The binder covered a surface of the bacterial sulfur carrier protein ThiS made up mainly of strands and loops, where exposed hydrophobic side chains lay among polar and charged ones. It was a helical minibinder of 92 residues, and in its starting form it met the target through helices 1, 3 and 4.

Target sequence: MRLNGKTVTLEKEQTLFAFLATEQFDCKSIAVERNGVIVPKAEYENIRLSDQDTLEIVRFVGGG

Starting binder sequence: SLNEKFFDVASRVTEENFDEIARRARAVLREHAGGSFEDAVEEVERRFEEVFEVLDELEREKGEENRRRIEELKRRFRRKRRVVARVIAALQ

Here is the predicted structure of the unmutated complex.
């Protein structure tokens, strides 16, 4: 899987939500582009990541 | 489903890979000959509507200090939407 231009190995089958939690991303402070489109936060638990996925995670400043 | 596979292929398009993506999208349509191209296109439009809804929400939530970043994302996705529309047109 690609994450922000780097190759990341998925250690296990997991949802986007679980991956973000493991990597310690604050879901309130980011936007996730998956395979060329922005993913709504409501869908994080429904998306299962694969090695073919490309993620771009954008961080915002300040409180949200 | 046809709609999910079509969207997954089409949403990866760039100016550099346009011909490849158009070929892959056509292959998806052929593999799912029982599916509706019009339904697949409507799903693409719905997915882009969702993108801009998310960006509009971020704009309201994140305030002025993030305005430039959100504007850049909006410009990127407006451009992406136009390139995807060209792929769809090429498949008609």
């Amino acid at each position: 899987m690609r994450l922000n231009g780097k190759t990341v190995t998925l250690e296990k089958e997991q949802t986007l939500f679980a991956f973000l939690a493991t990597e310690q991303f604050d879901c309130k402070s980011i936007a996730v582009e998956r395979n060329g489109v922005i993913v709504p936060k409501a869908e994080y638990e429904n998306i299962r990541l694969s090695d073919q996925d490309t993620l771009e995670i954008v961080r915002f400043v300040g409180g949200g | 489903s046809l709609n999910e596979k079509f969207f997954d292929v089409a949403s990866r398009v760039t100016e550099e890979n346009f011909d490849e993506i158009a070929r892959r999208a056509r292959a998806v349509l052929r593999e799912h000959a029982g599916g509706s191209f019009e339904d697949a296109v409507e799903e693409v439009e719905r997915r882009f509507e969702e993108v801009f809804e998310v960006l509009d929400e971020l704009e309201r939530e994140k305030g002025e200090e993030n305005r430039r970043r959100i504007e850049e994302l909006k410009r990127r996705f407006r451009r992406k939407r136009r390139v995807v529309a060209r792929v769809i047109a090429a498949l008609q």

Helix 1 lay against target Asn35 and Val37, while helices 3 and 4 spanned the surface from target Val37, Ile38 and Pro40 to Val58, Phe60 and Val61. Each mutant was built from, and compared with, the best design at that point, termed the reference. All structures and binding outcomes were computational predictions, and none was measured.

## Mutant E61R

When E61R was introduced into the starting design, predicted binding was greatly weakened. Binder Glu61, in helix 3, had no stable contact with the target, yet the arginine mutant could not be placed reliably. The charge reversal may have disturbed the binder itself, but direct contacts did not explain the loss.

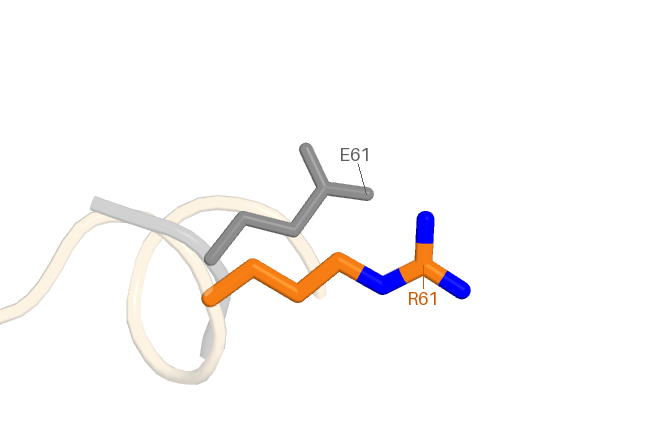
E61R overlaid on the reference pose, with the old side chain gray and the new one orange; target residues, blue in the close-ups, are too distant to appear here. Throughout, dashed lines are the polar contacts of just the one model drawn; the text goes by what most predictions agree on, which may be fewer bonds.

## Mutant L55E

L55E was predicted to be strongly affinity-reducing. Binder Leu55, in helix 3, only grazed target Ile38, and the mutant had no well-defined binding mode. A carboxylate was probably costly to bury beside this nonpolar side chain.

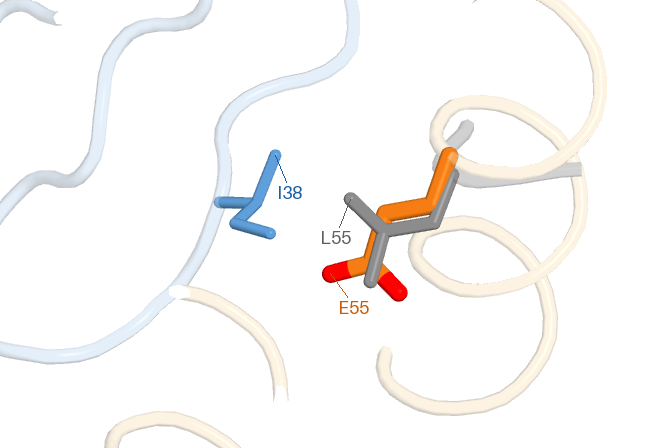
L55E beside target Ile38.

## Mutant K62S

With K62S in place, modelled binding fell. Binder Lys62, in helix 3, had rested against target Phe60 and hydrogen-bonded to the backbone of target Lys28, whereas the mutant's placement was uncertain. Serine was presumably too short to substitute for either the aliphatic stem or the polar tip of lysine.

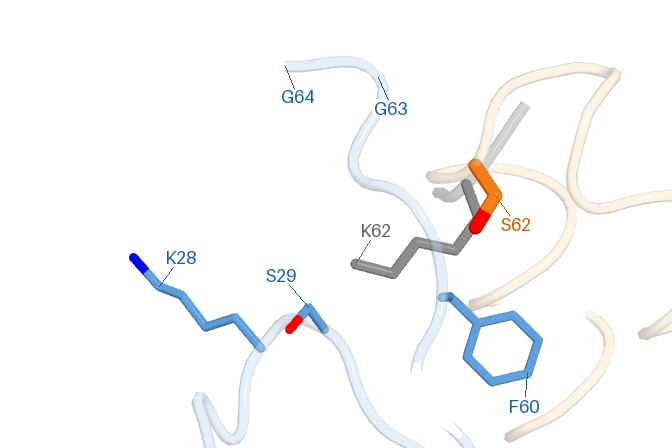
K62S with target Lys28, Ser29, Phe60, Gly63 and Gly64.

## Mutant R69L

The computed outcome for R69L was a gain, and this mutant became the reference. In helix 4, binder Arg69 had packed against target Val58 and Phe60 and hydrogen-bonded to the backbone of Arg59. Leucine kept only the packing. Elsewhere, binder Arg12 lost its bond to the backbone of target Gln52, and binder Glu65 its contact with target Val61. A wholly nonpolar side chain apparently suited this hydrophobic patch well enough to outweigh those losses.

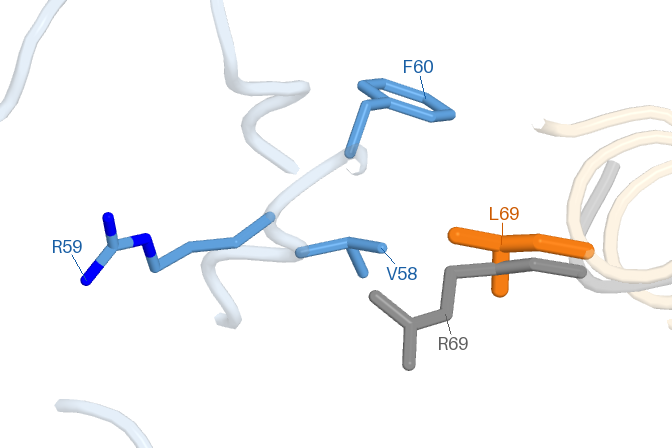
R69L with target Val58, Arg59 and Phe60.

## Mutant V51G

In the model, V51G appeared to leave the binder far better at binding ThiS, and it was carried forward. Binder Val51, in helix 3, had packed against target Val37 in the reference, while glycine merely brushed target Ile38.

Binder Asp8 gained a salt bridge to target Arg34, although like charges also drew together: binder Asp8 with target Asp53, and binder Arg12 with target Arg34. Hydrogen bonds from binder Ser11 and Arg12 to target Asn35 were lost, as was that from binder Lys62 to target Lys28. Removing the side chain may have let the helices settle differently, but the contacts alone did not account for so large a gain.

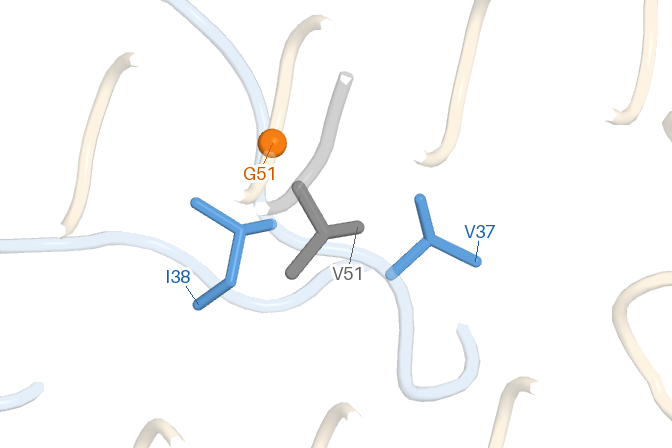
V51G beside target Val37 and Ile38.

## Mutant L58D/E65H

The mutant combining L58D and E65H was predicted to be much the weaker binder. Binder Leu58, in helix 3, had contacted target Phe60, and binder Glu65, in helix 4, had hydrogen-bonded to the backbone of target Gly63. No dependable complex emerged with both replaced. A short, charged aspartate may have covered the aromatic ring poorly, although the two effects could not be separated.

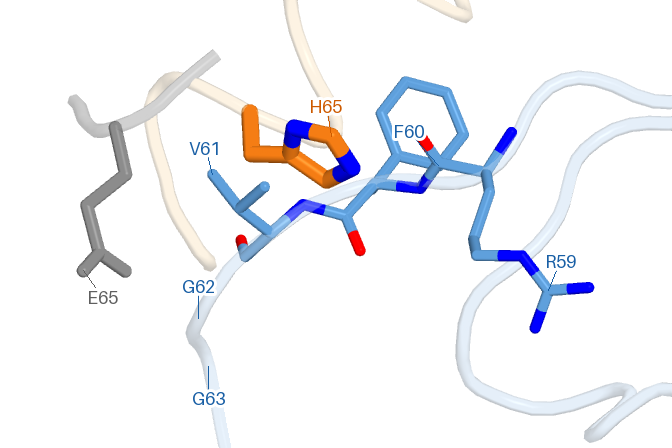
E65H overlaid on the reference pose, with target Arg59 through Gly63.

## Mutant L58E/F77L

When L58E and F77L were introduced together, predicted binding improved, and both entered the reference. Binder Glu58 preserved the packing against target Phe60 and added a salt bridge to target Lys41. In helix 4, binder Leu77 touched target Val37 but gave up the contact that phenylalanine had made with Ile38.

Binder Lys62 also recovered its bond to target Lys28, and binder Glu65 exchanged its bond to target Gly63 for packing against Val61. The new salt bridge was a plausible contributor, but neither replacement was tested alone.

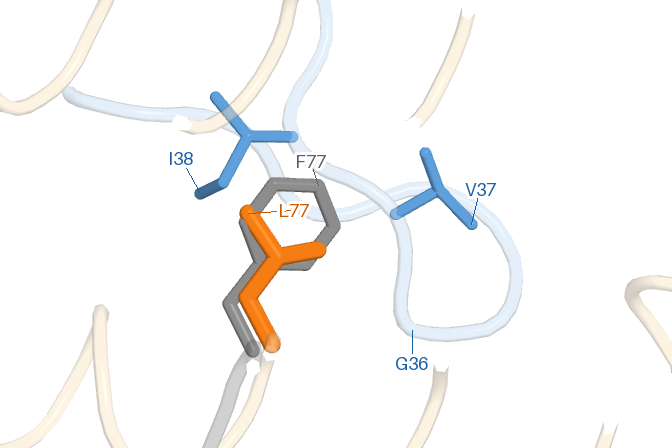
F77L with target Gly36, Val37 and Ile38.

## Mutant I70Y

The prediction classed I70Y as sharply affinity-reducing. Binder Ile70, in helix 4, was one of several side chains around target Phe60, and the mutant adopted no convincing bound arrangement. This cluster probably lacked room for a larger ring bearing a hydroxyl group.

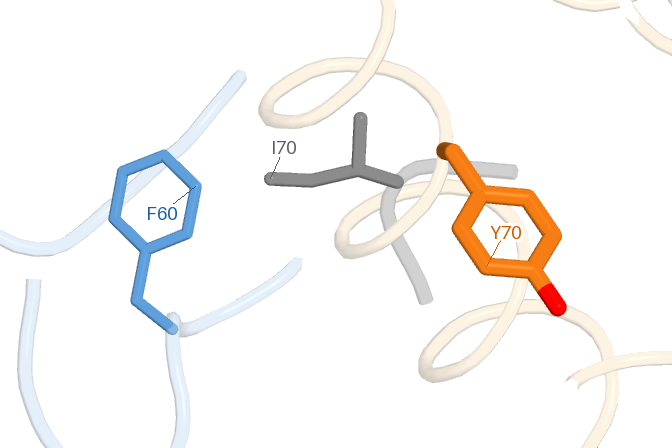
I70Y beside target Phe60.

## Mutant R12T

With R12T in place, computed binding stayed about level, and the reference was retained. Binder Arg12, in helix 1, had touched target Asn35 and formed a salt bridge with Asp53, while lying near the target's positively charged Arg34. Threonine kept only the Asn35 contact, so the loss of an attraction may have been offset by relief of a repulsion.

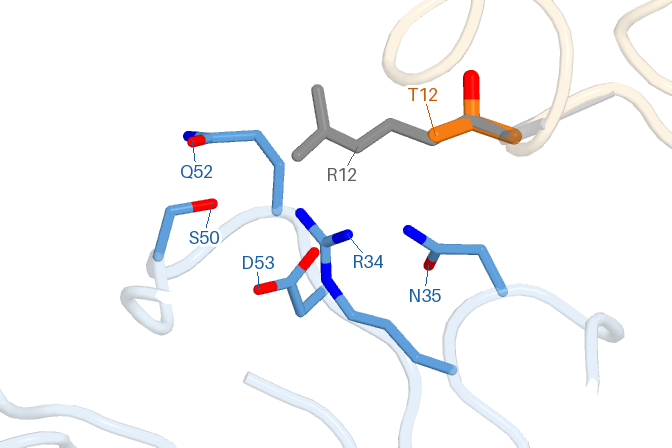
R12T with target Arg34, Asn35, Ser50, Gln52 and Asp53.

## Mutant N66A

Relative to the reference, the predicted outcome for N66A was a large loss. Binder Asn66, in helix 4, had packed against target Phe60 and Val61 and hydrogen-bonded to the backbone of the latter. The mutant could not be positioned with confidence, possibly because a methyl group offered less surface and no hydrogen bond.

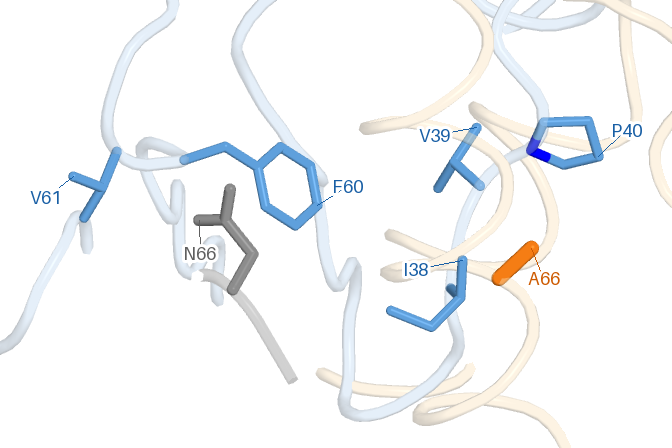
N66A overlaid on the reference pose, with target Ile38, Val39, Pro40, Phe60 and Val61.

## Mutant R12H

R12H appeared to leave the modelled binder neither better nor worse, and it was not adopted. Histidine exchanged the charge interactions of binder Arg12 for hydrogen bonds to target Asn35, Asp53 and the backbone of Gln52, and it packed against Asn35 and Gln52. Binder Asp8, meanwhile, approached the like charge of target Asp53. The added bonds may have done little more than replace bonds to water.

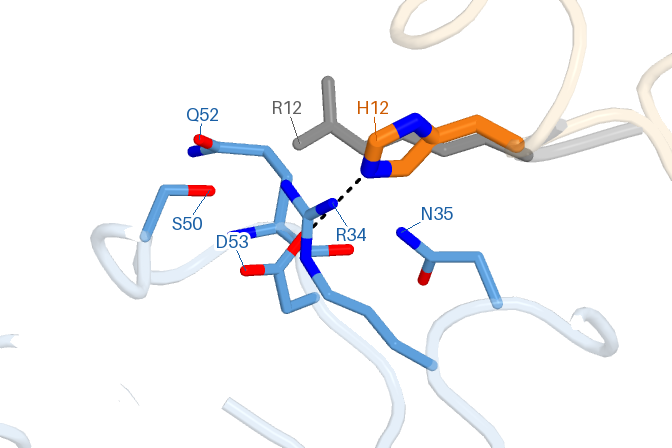
R12H with target Arg34, Asn35, Ser50, Gln52 and Asp53.

## Mutant E58D

The E58D mutant was expected to be by far the weaker binder. Whereas binder Glu58 had engaged both target Lys41 and Phe60, aspartate scarcely reached the lysine and lost the ring. Binder Glu50 also lost contact with target Pro40. Since the charge was unchanged, the extra methylene of glutamate seemed to be what mattered.

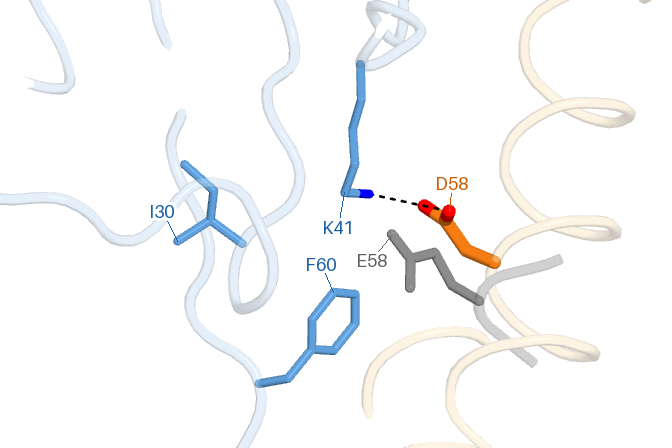
E58D with target Ile30, Lys41 and Phe60.

## Mutant L55K

When L55K was introduced, computed binding was severely weakened. Binder Leu55 packed against target Ile38 in this reference, and lysine left the complex poorly defined. Together with L55E, this suggested that the site needed a hydrophobic residue and accepted neither charge.

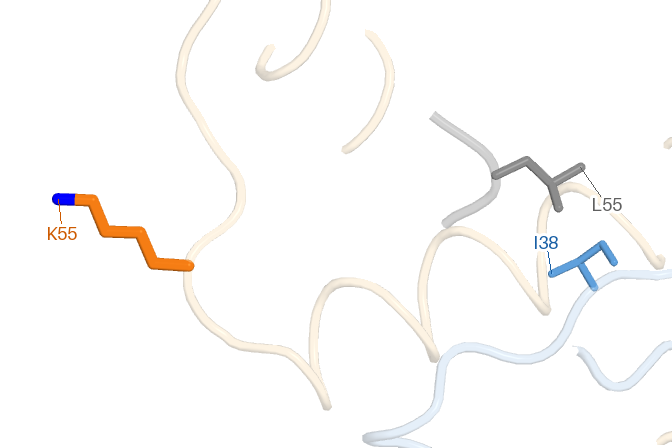
L55K overlaid on the reference pose, beside target Ile38.

## Mutant S11T

S11T was predicted to be essentially affinity-neutral and was not kept. Binder Ser11, in helix 1, had only skimmed target Asn35 and Val37. Threonine, with its added methyl group, packed against Val37, but binder Arg12 lost its contact with target Asn35, and the two changes may have cancelled.

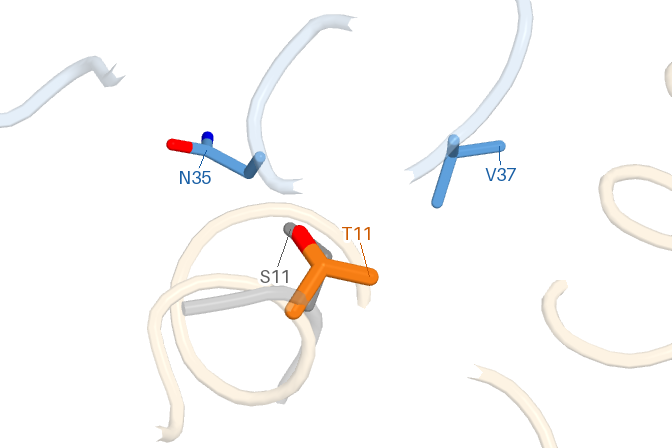
S11T beside target Asn35 and Val37.

## Mutant R24Q

With R24Q in place, modelled binding held roughly steady, leaving the reference unchanged. Binder Arg24, in helix 2, had hydrogen-bonded to target Gln52, whereas glutamine made no lasting contact. That bond therefore seemed to contribute little.

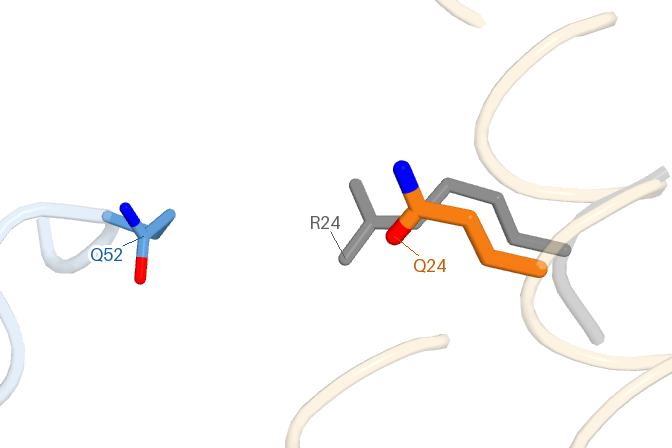
R24Q beside target Gln52.

## Mutant N66M

The computed outcome for N66M was a heavy loss. Binder Asn66 had lain against target Phe60 and Val61, but methionine gave no trustworthy placement. Neither a small nor a large nonpolar residue had served here, which pointed to a need for the amide's hydrogen bond to the target backbone.

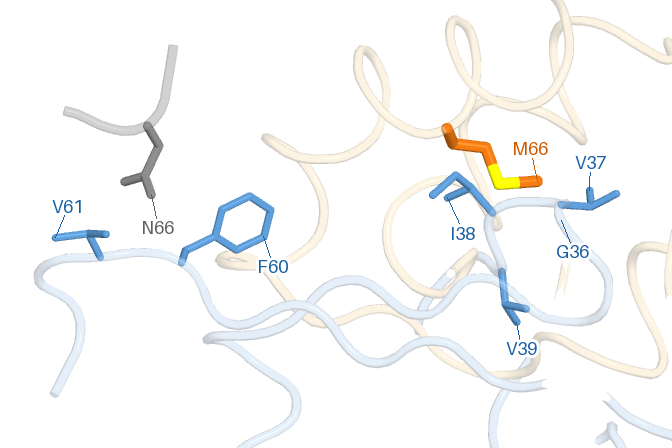
N66M overlaid on the reference pose, with target Gly36 through Val39, Phe60 and Val61.

## Mutant F48P

In the model, F48P appeared to leave the binder far worse at binding ThiS. Binder Phe48 had contacted target Val37, and the mutant's position on the target was unresolved. Proline removed the aromatic ring and, lacking a backbone amide hydrogen, probably also distorted helix 3.

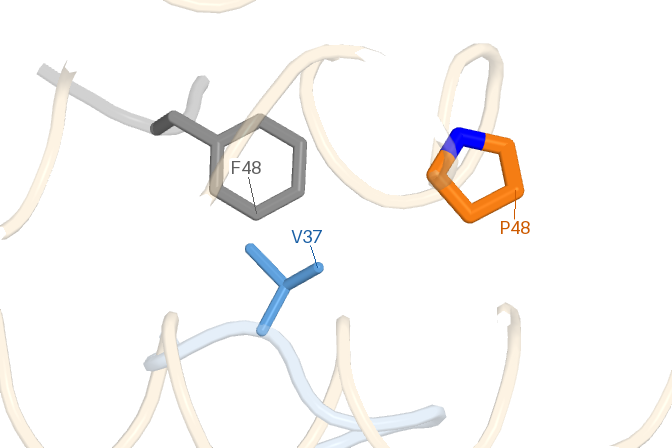
F48P overlaid on the reference pose, beside target Val37.

## The resulting design and the preferences of ThiS

The best design carried V51G, L58E, R69L and F77L. Its interface was modelled with confidence, and it was predicted to bind far better than the starting design.

Final binder sequence: SLNEKFFDVASRVTEENFDEIARRARAVLREHAGGSFEDAVEEVERRFEEGFEVLDEEEREKGEENRRLIEELKRRLRRKRRVVARVIAALQ

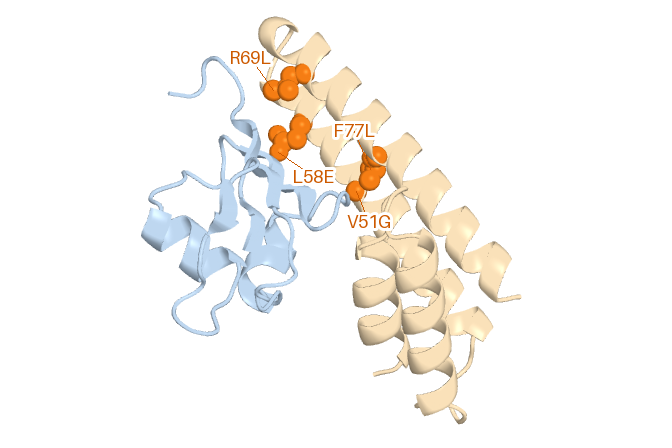
The final complex, with the target pale blue, the binder pale orange and the side chains that differ from the start shown as orange spheres.

The predictions favored a binder that surrounded target Phe60 with well-fitted side chains. These were aliphatic residues at binder positions 69 and 70, together with Lys62 and Asn66, which combined packing with hydrogen bonds to the target backbone, and a glutamate at position 58 long enough to reach target Lys41. Over target Val37 and Ile38, they favored a hydrophobic residue at binder position 55 and glycine rather than valine at 51, with Phe48 retained and leucine accepted at 77 alongside Glu58. Binder positions 11, 12 and 24 tolerated the polar alternatives tried, without benefit.

The predictions disfavored either charge at binder position 55, shorter side chains at 58 and 62, nonpolar replacements at 66, a bulky aromatic at 70 and proline within helix 3. They also disfavored charge reversal at position 61, even though that residue made no steady contact with ThiS.